A phenylalanine sits in a loop of our target, a DUF433 domain-containing protein from unclassified Bacteroidota, with a histidine on one side and a proline on the other. A 124-residue nanobody is modelled against this patch, and we follow it through a series of mutants, each built on the best design so far, the baseline. Every structure and binding effect here is computed, not measured.

Target: MELRRIVSQNPNVHSGDLVFAGTRVPVRHLVAYLKGGDSLDVFLEHFPTVERRQAEAFLEETEHDMEKRLNQEGPRADSASAR

Starting nanobody: QVQLQQSGGGLVQAGGSLRLSCAASGRTSSIVFVGWFRQAPGKEREFVGGILWRPGLTTYADSVRGRFTISRDDAKATVYLQMNSLKPEDTAVYYCATPTTFNGDFRPSDFDIWGQGTQVTVSS

Computed backbone of the complex, before any changes:
Amino acid sequence: MELRRIVSQNPNVHSGDLVFAGTRVPVRHLVAYLKGGDSLDVFLEHFPTVERRQAEAFLEETEHDMEKRLNQEGPRADSASAR
Amino acid sequence: QVQLQQSGGGLVQAGGSLRLSCAASGRTSSIVFVGWFRQAPGKEREFVGGILWRPGLTTYADSVRGRFTISRDDAKATVYLQMNSLKPEDTAVYYCATPTTFNGDFRPSDFDIWGQGTQVTVSS
């Protein structure tokens, strides 16, 4: 799913907070629910303007982005550490 | 149906502290977010801060960040606004509010259940 279908920023929405695209719901609210032990289902019930596909795509993209950032830095920025 | 009953408030010297309470009754299990708003004379209602009930995540307006703290007591279905380092500019009627359906925004028009209001006056 394209990034701009998942999230957006606008200075006029929560002073530029990262929100789910097409909503005014900050993505940090999903993170807070999950950290607090609530399921994705509970979050979606409480924030009905957020689509399940958006929330799932956000979680998948977070993993992918962390992997990409780690690969760009390398295993200690100078050599493979597993050796 | 949720009802909100406020308590606290009053007159305090600049630099002082006050604690406001907002007690919810009725279908309190349906509460998703509780916001605090204030209205100074001749001004529009403005968001002060709020709390996502289940995770306890708090949000604050820039003008009060670091001075005001929001907390909740789940057993009492009550939200607190601890106001420290009060300034004359904080003088206003303070309201707690909760939306029936939370769209993630903090505009007063997005909230439909309101407490009765509590006057806070900060003298210099």
């Amino acid at each position: 799913m394209e990034l701009r279908r998942i999230v957006s920023q606008n200075p006029n929405v929560h002073s530029g907070d990262l929100v789910f695209a097409g909503t005014r719901v900050p993505v940090r609210h999903l993170v807070a629910y999950l950290k607090g032990g609530d399921s994705l289902d509970v979050f979606l019930e409480h924030f009905p303007t957020v689509e399940r596909r958006q929330a799932e795509a956000f979680l998948e993209e977070t993993e992918h982005d962390m992997e990409k950032r780690l690969n760009q830095e390398g295993p200690r920025a100078d050599s493979a550490s597993a050796r | 149906q949720v009802q909100l009953q406020q308590s606290g408030g009053g007159l305090v010297q600049a630099g002082g502290s006050l604690r406001l309470s907002c007690a919810a009754s009725g279908r309190t299990s349906s509460i998703v977010f509780v916001g605090w708003f204030r209205q100074a004379p001749g001004k529009e209602r403005e968001f002060v801060g709020g709390i996502l009930w289940r995770p306890g995540l708090t949000t604050y307006a820039d003008s009060v960040r670091g001075r005001f703290t929001i907390s909740r007591d789940d057993a009492k279905a009550t939200v607190y606004l601890q106001m420290n380092s009060l300034k004359p500019e904080d003088t206003a009627v303070y309201y707690c509010a909760t939306p029936t359906t939370f769209n993630g925004d903090f505009r007063p028009s997005d909230f439909d259940i309101w407490g009765q209001g509590t006057q806070v006056t900060v003298s210099s």

Numbering runs sequentially along each chain, with no antibody scheme. All swaps are in the binder, whose CDR1, CDR2 and CDR3 loops face the target.

What should we expect from F102->V/D105->S? In CDR3, F102 rests against that loop phenylalanine, target F47, and D105 forms a salt bridge with target R24. The prediction is stronger engagement, and this mutant becomes the baseline. V102 still reaches F47, while S105 only grazes target H14 and R24. The salt bridge seems dispensable, perhaps because pairing charges costs both groups some of their water, but neither swap can be credited alone.

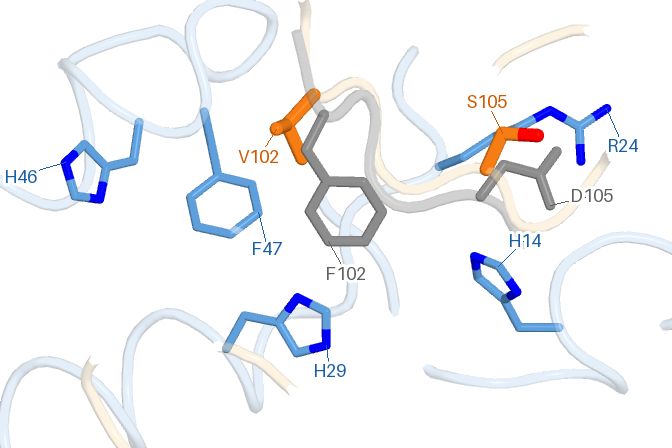
F102->V/D105->S, with old side chains in gray, new ones in orange, and target H14, R24, H29, H46 and F47 in blue. Each close-up shows one of several predicted models, with close polar atoms joined by dashes; the description keeps to bonds found in a majority of the models.

What does P99->T do to affinity, given that this CDR3 proline has no lasting contact with the target? It raises predicted affinity, and the swap is kept. T99 makes no lasting contact either, but the interface shifts. Binder V102 gains a backbone-to-backbone hydrogen bond with target H46, binder T101 settles against target P48, and binder D62 bonds to target S15. A few contacts fade, including a like-charge approach of binder R107 to target R24. Removing proline's rigid ring may let CDR3 sit more comfortably.

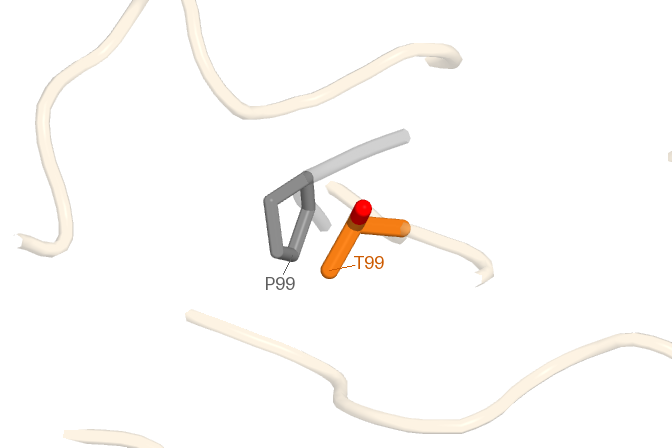
P99->T, with no target residue close enough to draw.

Does F106->H, which replaces a CDR3 ring lying against target H14, weaken binding? No, predicted binding looks about the same, and the baseline stays. H106 only brushes H14, and binder G104 loses a backbone hydrogen bond to target R24. The position apparently accepts a smaller, more polar ring.

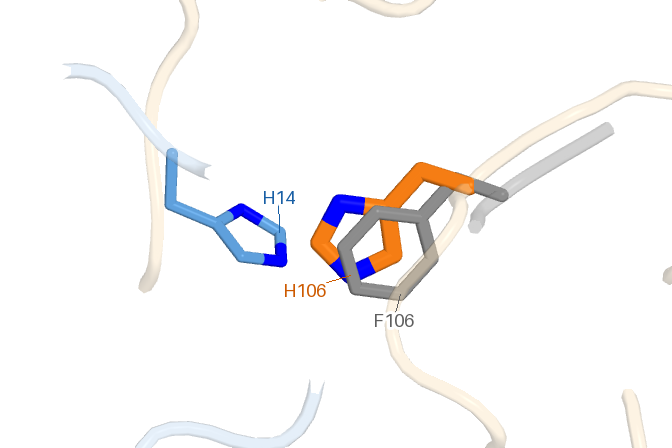
F106->H beside target H14.

Does T101->K/V102->F/F106->H raise, lower or preserve binding? The outgoing residues touch target P48, F47 and H14, respectively. It raises predicted binding, and all three swaps enter the baseline. K101 keeps the P48 contact and adds a hydrogen bond to the backbone of target E45. F102 holds on to target H46 and F47, and H106 lies against H14. Lysine's reach and phenylalanine's broader surface are both plausible contributors, though this mutant cannot separate them.

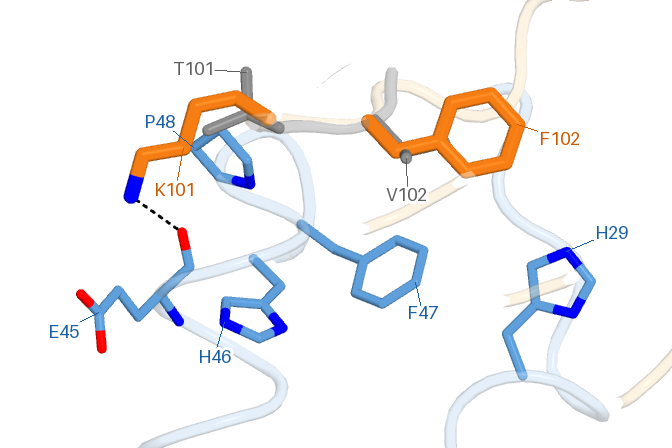
T101->K/V102->F among target H29, E45, H46, F47 and P48.

How does L57->D/F102->I/G104->Y alter the interaction? L57 in CDR2 leans on target R28 and A32, F102 engages target H46 and F47, and the backbone of G104 bonds to target H14. The predicted interaction is greatly diminished, so the mutant is dropped. Its contacts look appealing: D57 forms a salt bridge with R28, I102 keeps the same partners, and Y104 spreads from H14 across to H29 and F47 on the target. But the glycine's backbone bond is gone, as is binder H106's contact with H14. A bulky tyrosine may make room for itself at its neighbors' expense.

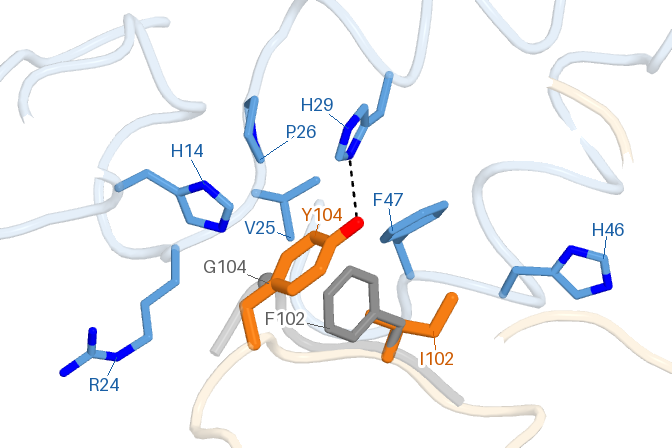
F102->I/G104->Y with target H14, R24, V25, P26, H29, H46 and F47.

What is the likely consequence of L52->F/H106->Q? L52 in CDR2 nestles against target H29 and F47, and H106 against target H14. Engagement is predicted to be much weaker, and the baseline stands. F52 keeps leucine's partners, but Q106 loses its hold on the target and binder G104 loses its bond to H14. The cause could be that loosening around H14, crowding by the larger ring at 52, or both.

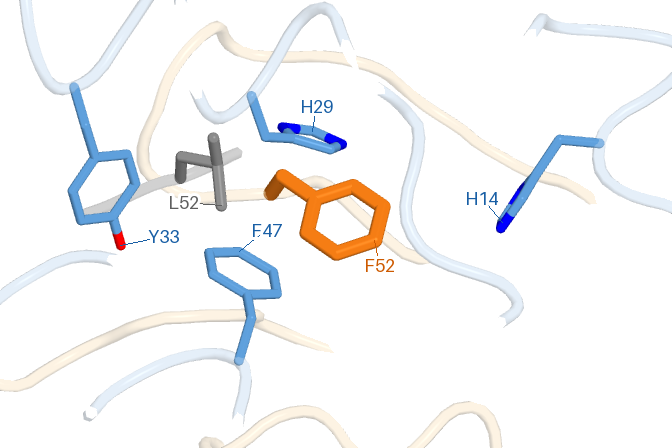
L52->F with target H14, H29, Y33 and F47.

What happens to affinity with K101->P/G104->D? K101 touches target P48 and bonds to the target's E45 backbone, while G104 bonds to target H14. Predicted affinity falls steeply, and neither swap is kept. D104 retains the backbone bond and adds hydrogen bonds to target H14 and H29. P101, however, cannot reach E45, and binder F102 loses its backbone bond to target H46. Proline may bend this stretch out of register, and tucking in an aspartate may carry its own cost.

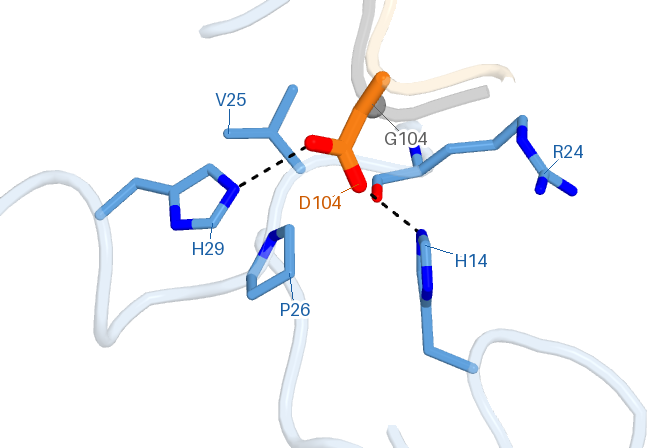
G104->D with target H14, R24, V25, P26 and H29.

Does F102->H/N103->Y/P108->E weaken binding? F102 sits against target H46 and F47, N103 skims target R24, V25 and T49, and P108, further along CDR3, has no regular partner. Yes, predicted binding is far weaker, and the baseline holds. H102 keeps the same partners, Y103 meets target P48 and T49, and E108 stays out of contact, while binder H106 slips off target H14. A polar histidine may suit F47 less well, but the contacts do not explain so large a loss.

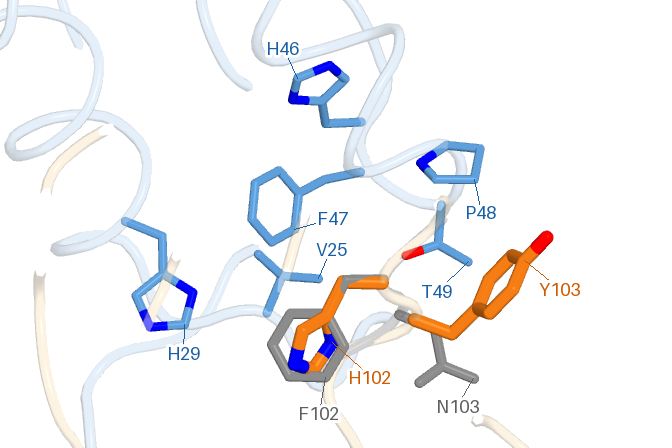
F102->H/N103->Y near target V25, H29, H46, F47, P48 and T49.

Is binding raised, lowered or preserved by L52->N/G104->W? The leucine touches target H29 and F47, and the glycine's backbone bonds to target H14. Predicted binding is sharply lowered, and the mutant is set aside. No reliable bound arrangement emerges, so there are no new contacts to read. Tryptophan plausibly cannot fit where glycine approaches so closely, and asparagine gives up a hydrophobic surface.

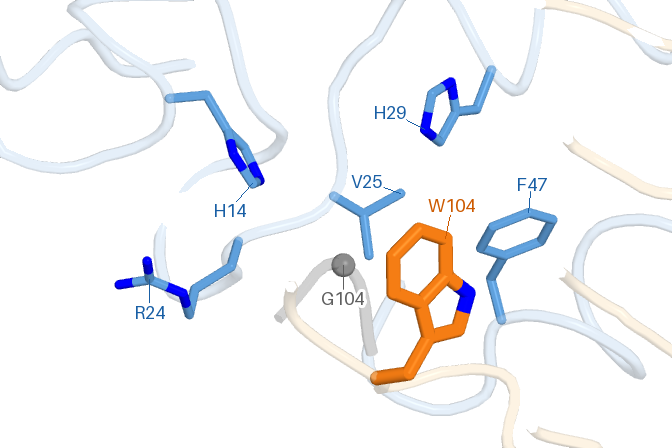
G104->W laid onto the earlier design's pose, with target H14, R24, V25, H29 and F47.

How does the interaction respond to V32->T/L52->T? Binder V32 in CDR1 touches target H46 and F47, and L52 also borders F47, along with target H29. The modelled interaction is severely diminished, leaving the baseline in place. The nanobody's placement is again too uncertain to interpret. Threonine is nearly valine's shape and shorter than leucine, so a reasonable guess is that added hydroxyls and lost reach spoil the hydrophobic cover around F47.

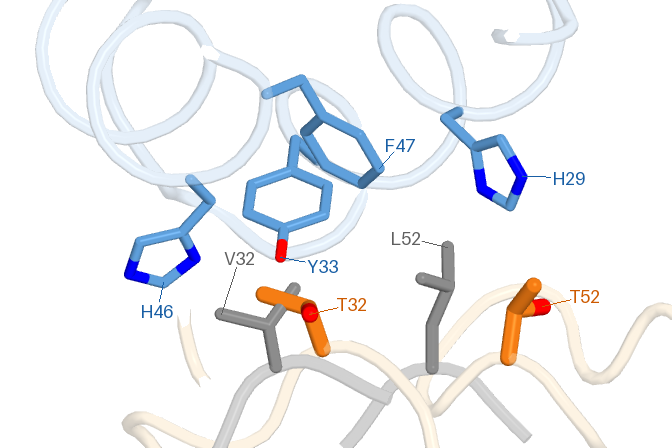
V32->T/L52->T with target H29, Y33, H46 and F47.

What would you predict for G104->E/H106->G, which replaces two residues that meet target H14? Expect much weaker engagement, so this mutant goes no further. E104 makes a salt bridge with target R24, but neither position holds H14 now. Binder L52 also leaves target F47, and binder K101 loses its bond to target E45. The new charge pair seems poor compensation for a disturbance that spreads across the interface.

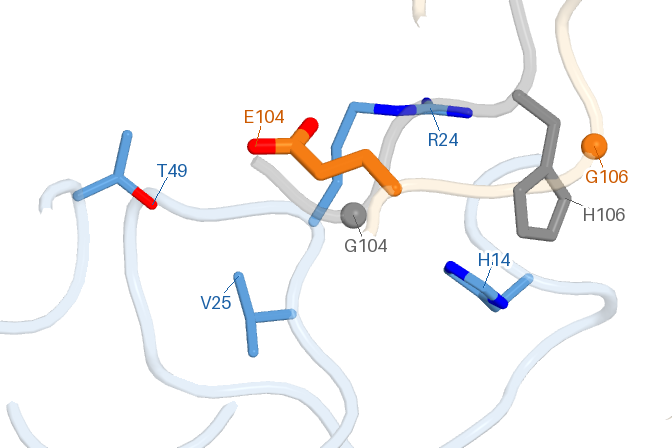
G104->E/H106->G with target H14, R24, V25 and T49.

What does F102->H/H106->G do to affinity? The outgoing rings lie against target F47 and H14, respectively. It reduces predicted affinity, and the baseline is unchanged. H102 preserves both the F47 contact and the backbone bond to target H46, while G106 has no side chain to offer H14. Either the missing ring at 106 or the more polar one at 102 could account for the drop.

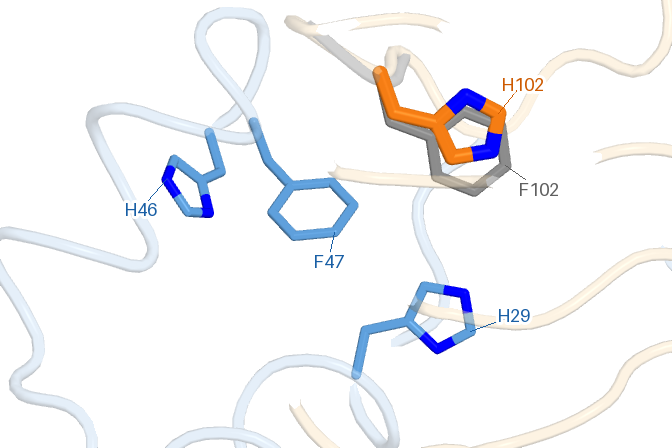
F102->H beside target H29, H46 and F47.

Does R54->S/T99->V weaken binding? R54 in CDR2 lies along target Y33 and forms a salt bridge with target D38, while T99 has no regular target partner. No, it strengthens predicted binding, and this is the new baseline. S54 hydrogen-bonds to D38, V99 stays out of contact, and binder L52 now reaches Y33. A small polar residue may satisfy D38 while letting CDR2 settle closer, though V99 could also help by shaping CDR3.

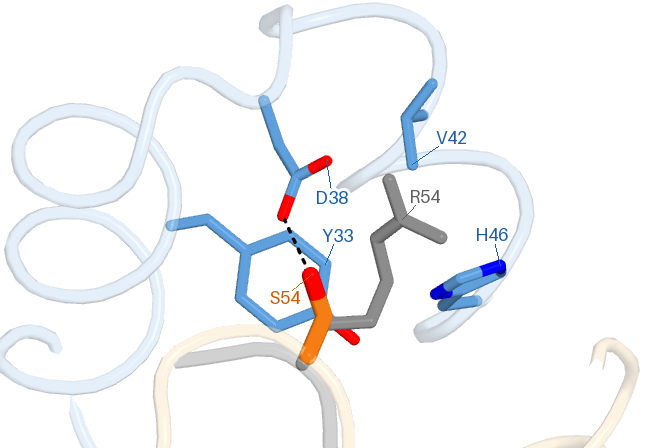
R54->S with target Y33, D38, V42 and H46.

Will L52->N/P55->V raise, lower or preserve binding? L52 now touches target H29, Y33 and F47, and its CDR2 neighbor P55 rests on target A32 and Y33. It lowers predicted binding and is not kept. V55 retains proline's partners. N52 gains a hydrogen bond to H29 but loses F47, and binder S54 lets go of target D38. As with earlier swaps at 52, leucine's hydrophobic fit may be hard to replace.

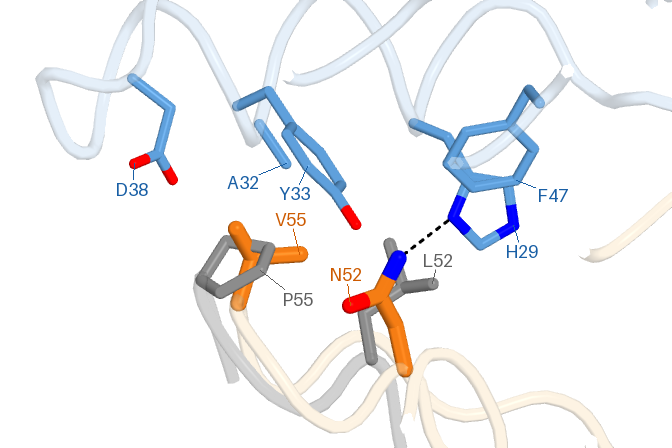
L52->N/P55->V with target H29, A32, Y33, D38 and F47.

How does K101->P alone alter the interaction, with lysine currently spanning target P48 and the target's E45 backbone? The computed interaction is greatly diminished, so lysine stays. P101 still touches P48, but the E45 bond disappears, and so does the backbone bond between binder F102 and target H46. Both mutants with proline here lose that pairing, which suggests that proline distorts the neighboring backbone as well as removing lysine's reach.

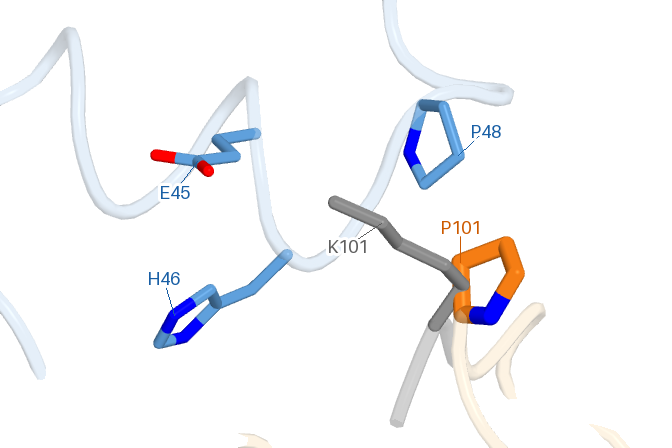
K101->P beside target E45, H46 and P48.

What follows for engagement from F102->Y/R107->K? F102 meets target H46 and F47, and in this baseline R107 of CDR3 sits near the similarly charged target R24. The prediction is weaker engagement, and the baseline remains. Y102 keeps the same partners and K107 has none, but binder L52 loses target Y33 and binder H106 loses target H14. Tyrosine's hydroxyl may nudge the fit, although the lysine cannot be ruled out.

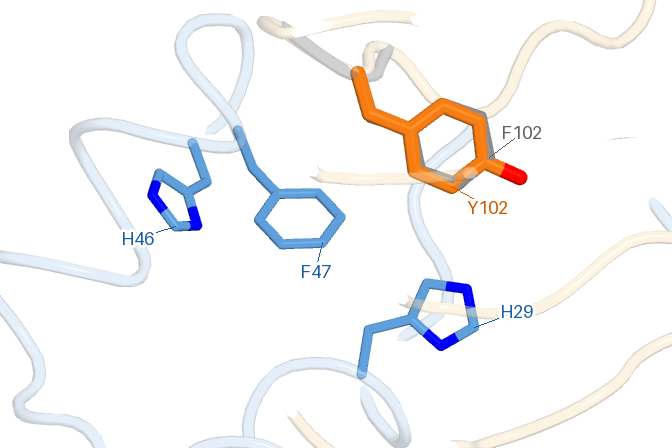
F102->Y beside target H29, H46 and F47.

A simple question: what does S54->I do to affinity, when the serine hydrogen-bonds to target D38? It reduces predicted affinity a great deal, and serine is retained. I54 touches target Y33 and D38 but offers no side-chain hydrogen bond, and binder L57 loses target A32. Arginine and serine both give D38 a polar partner, whereas isoleucine probably screens its charge from water with nothing in return.

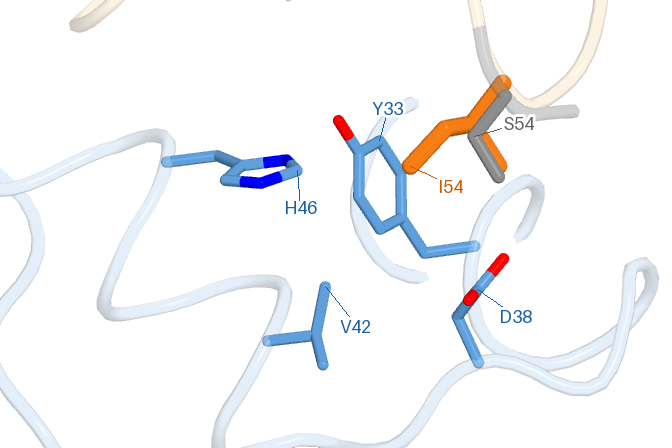
S54->I with target Y33, D38, V42 and H46.

Does K101->R/S105->Y weaken binding? K101 engages target E45 and P48, while S105 only skims target R24. Yes, predicted binding is weaker, and the mutant is left behind. R101 reproduces lysine's contacts and Y105 makes fuller contact with R24, so the contacts alone do not explain the decline.

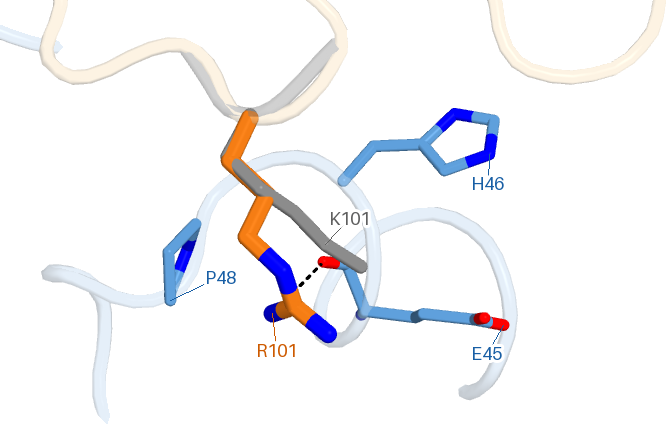
K101->R beside target E45, H46 and P48.

Does binding rise, fall or hold with L52->Y/L57->I/R107->S? L52 touches target H29, Y33 and F47, L57 leans on target R28 and A32, and R107 lies near target R24. Predicted binding falls a long way, and the baseline is kept. The mutant has no dependable modelled position on the target. Tyrosine may be too large at 52, as phenylalanine may have been, but the other swaps could share the blame.

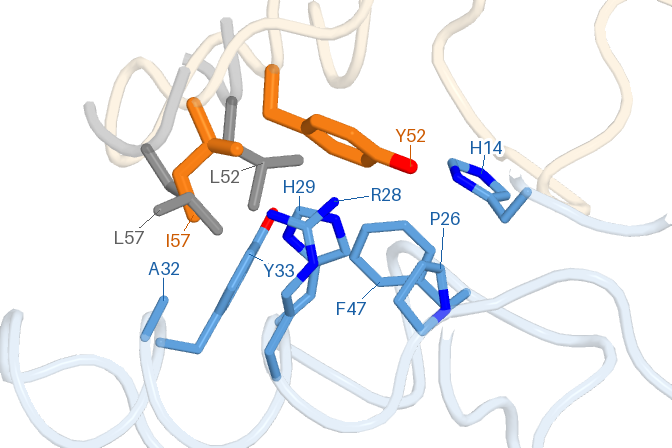
L52->Y/L57->I with target H14, P26, R28, H29, A32, Y33 and F47.

The best design overall is therefore the baseline set by R54->S/T99->V. Relative to the start it carries R54->S/P99->V/T101->K/D105->S/F106->H, and it is predicted to bind far better, with a confidently modelled interface.

Final nanobody: QVQLQQSGGGLVQAGGSLRLSCAASGRTSSIVFVGWFRQAPGKEREFVGGILWSPGLTTYADSVRGRFTISRDDAKATVYLQMNSLKPEDTAVYYCATVTKFNGSHRPSDFDIWGQGTQVTVSS

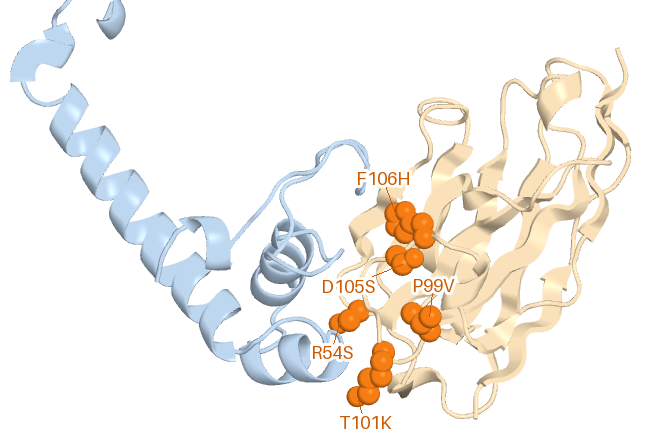
The final complex, with the target in pale blue, the binder in pale orange and side chains that differ from the start as orange spheres.

For this target, the predictions favor a hydrophobic collar around its F47, supplied by binder V32, L52 and F102, with binder P55 and L57 covering the target helix at R28, A32 and Y33. Every mutant that makes position 52 polar or aromatic fares worse, though always alongside other swaps. At 102, valine appears in improved designs and phenylalanine in the best, while histidine and tyrosine appear only in poorer ones.

In CDR3, the predictions favor keeping the backbone bonds from binder F102 to target H46 and from binder G104 to target H14. That goes with a lysine at 101 that reaches the target's E45 backbone, a glycine at 104, and a ring at 106, either histidine or phenylalanine, beside H14. Serine serves at 105, and even position 99, outside the interface, does better with threonine or valine than with proline. In CDR2, position 54 wants a polar partner for target D38, and serine is enough.

The clearest things to avoid, each predicted to be very costly by itself, are proline at 101 and isoleucine at 54. Bulky or acidic replacements for G104 also turn up only in much poorer mutants. Those replacements can add contacts, even a salt bridge, yet the predictions favor keeping the close fit that is already there.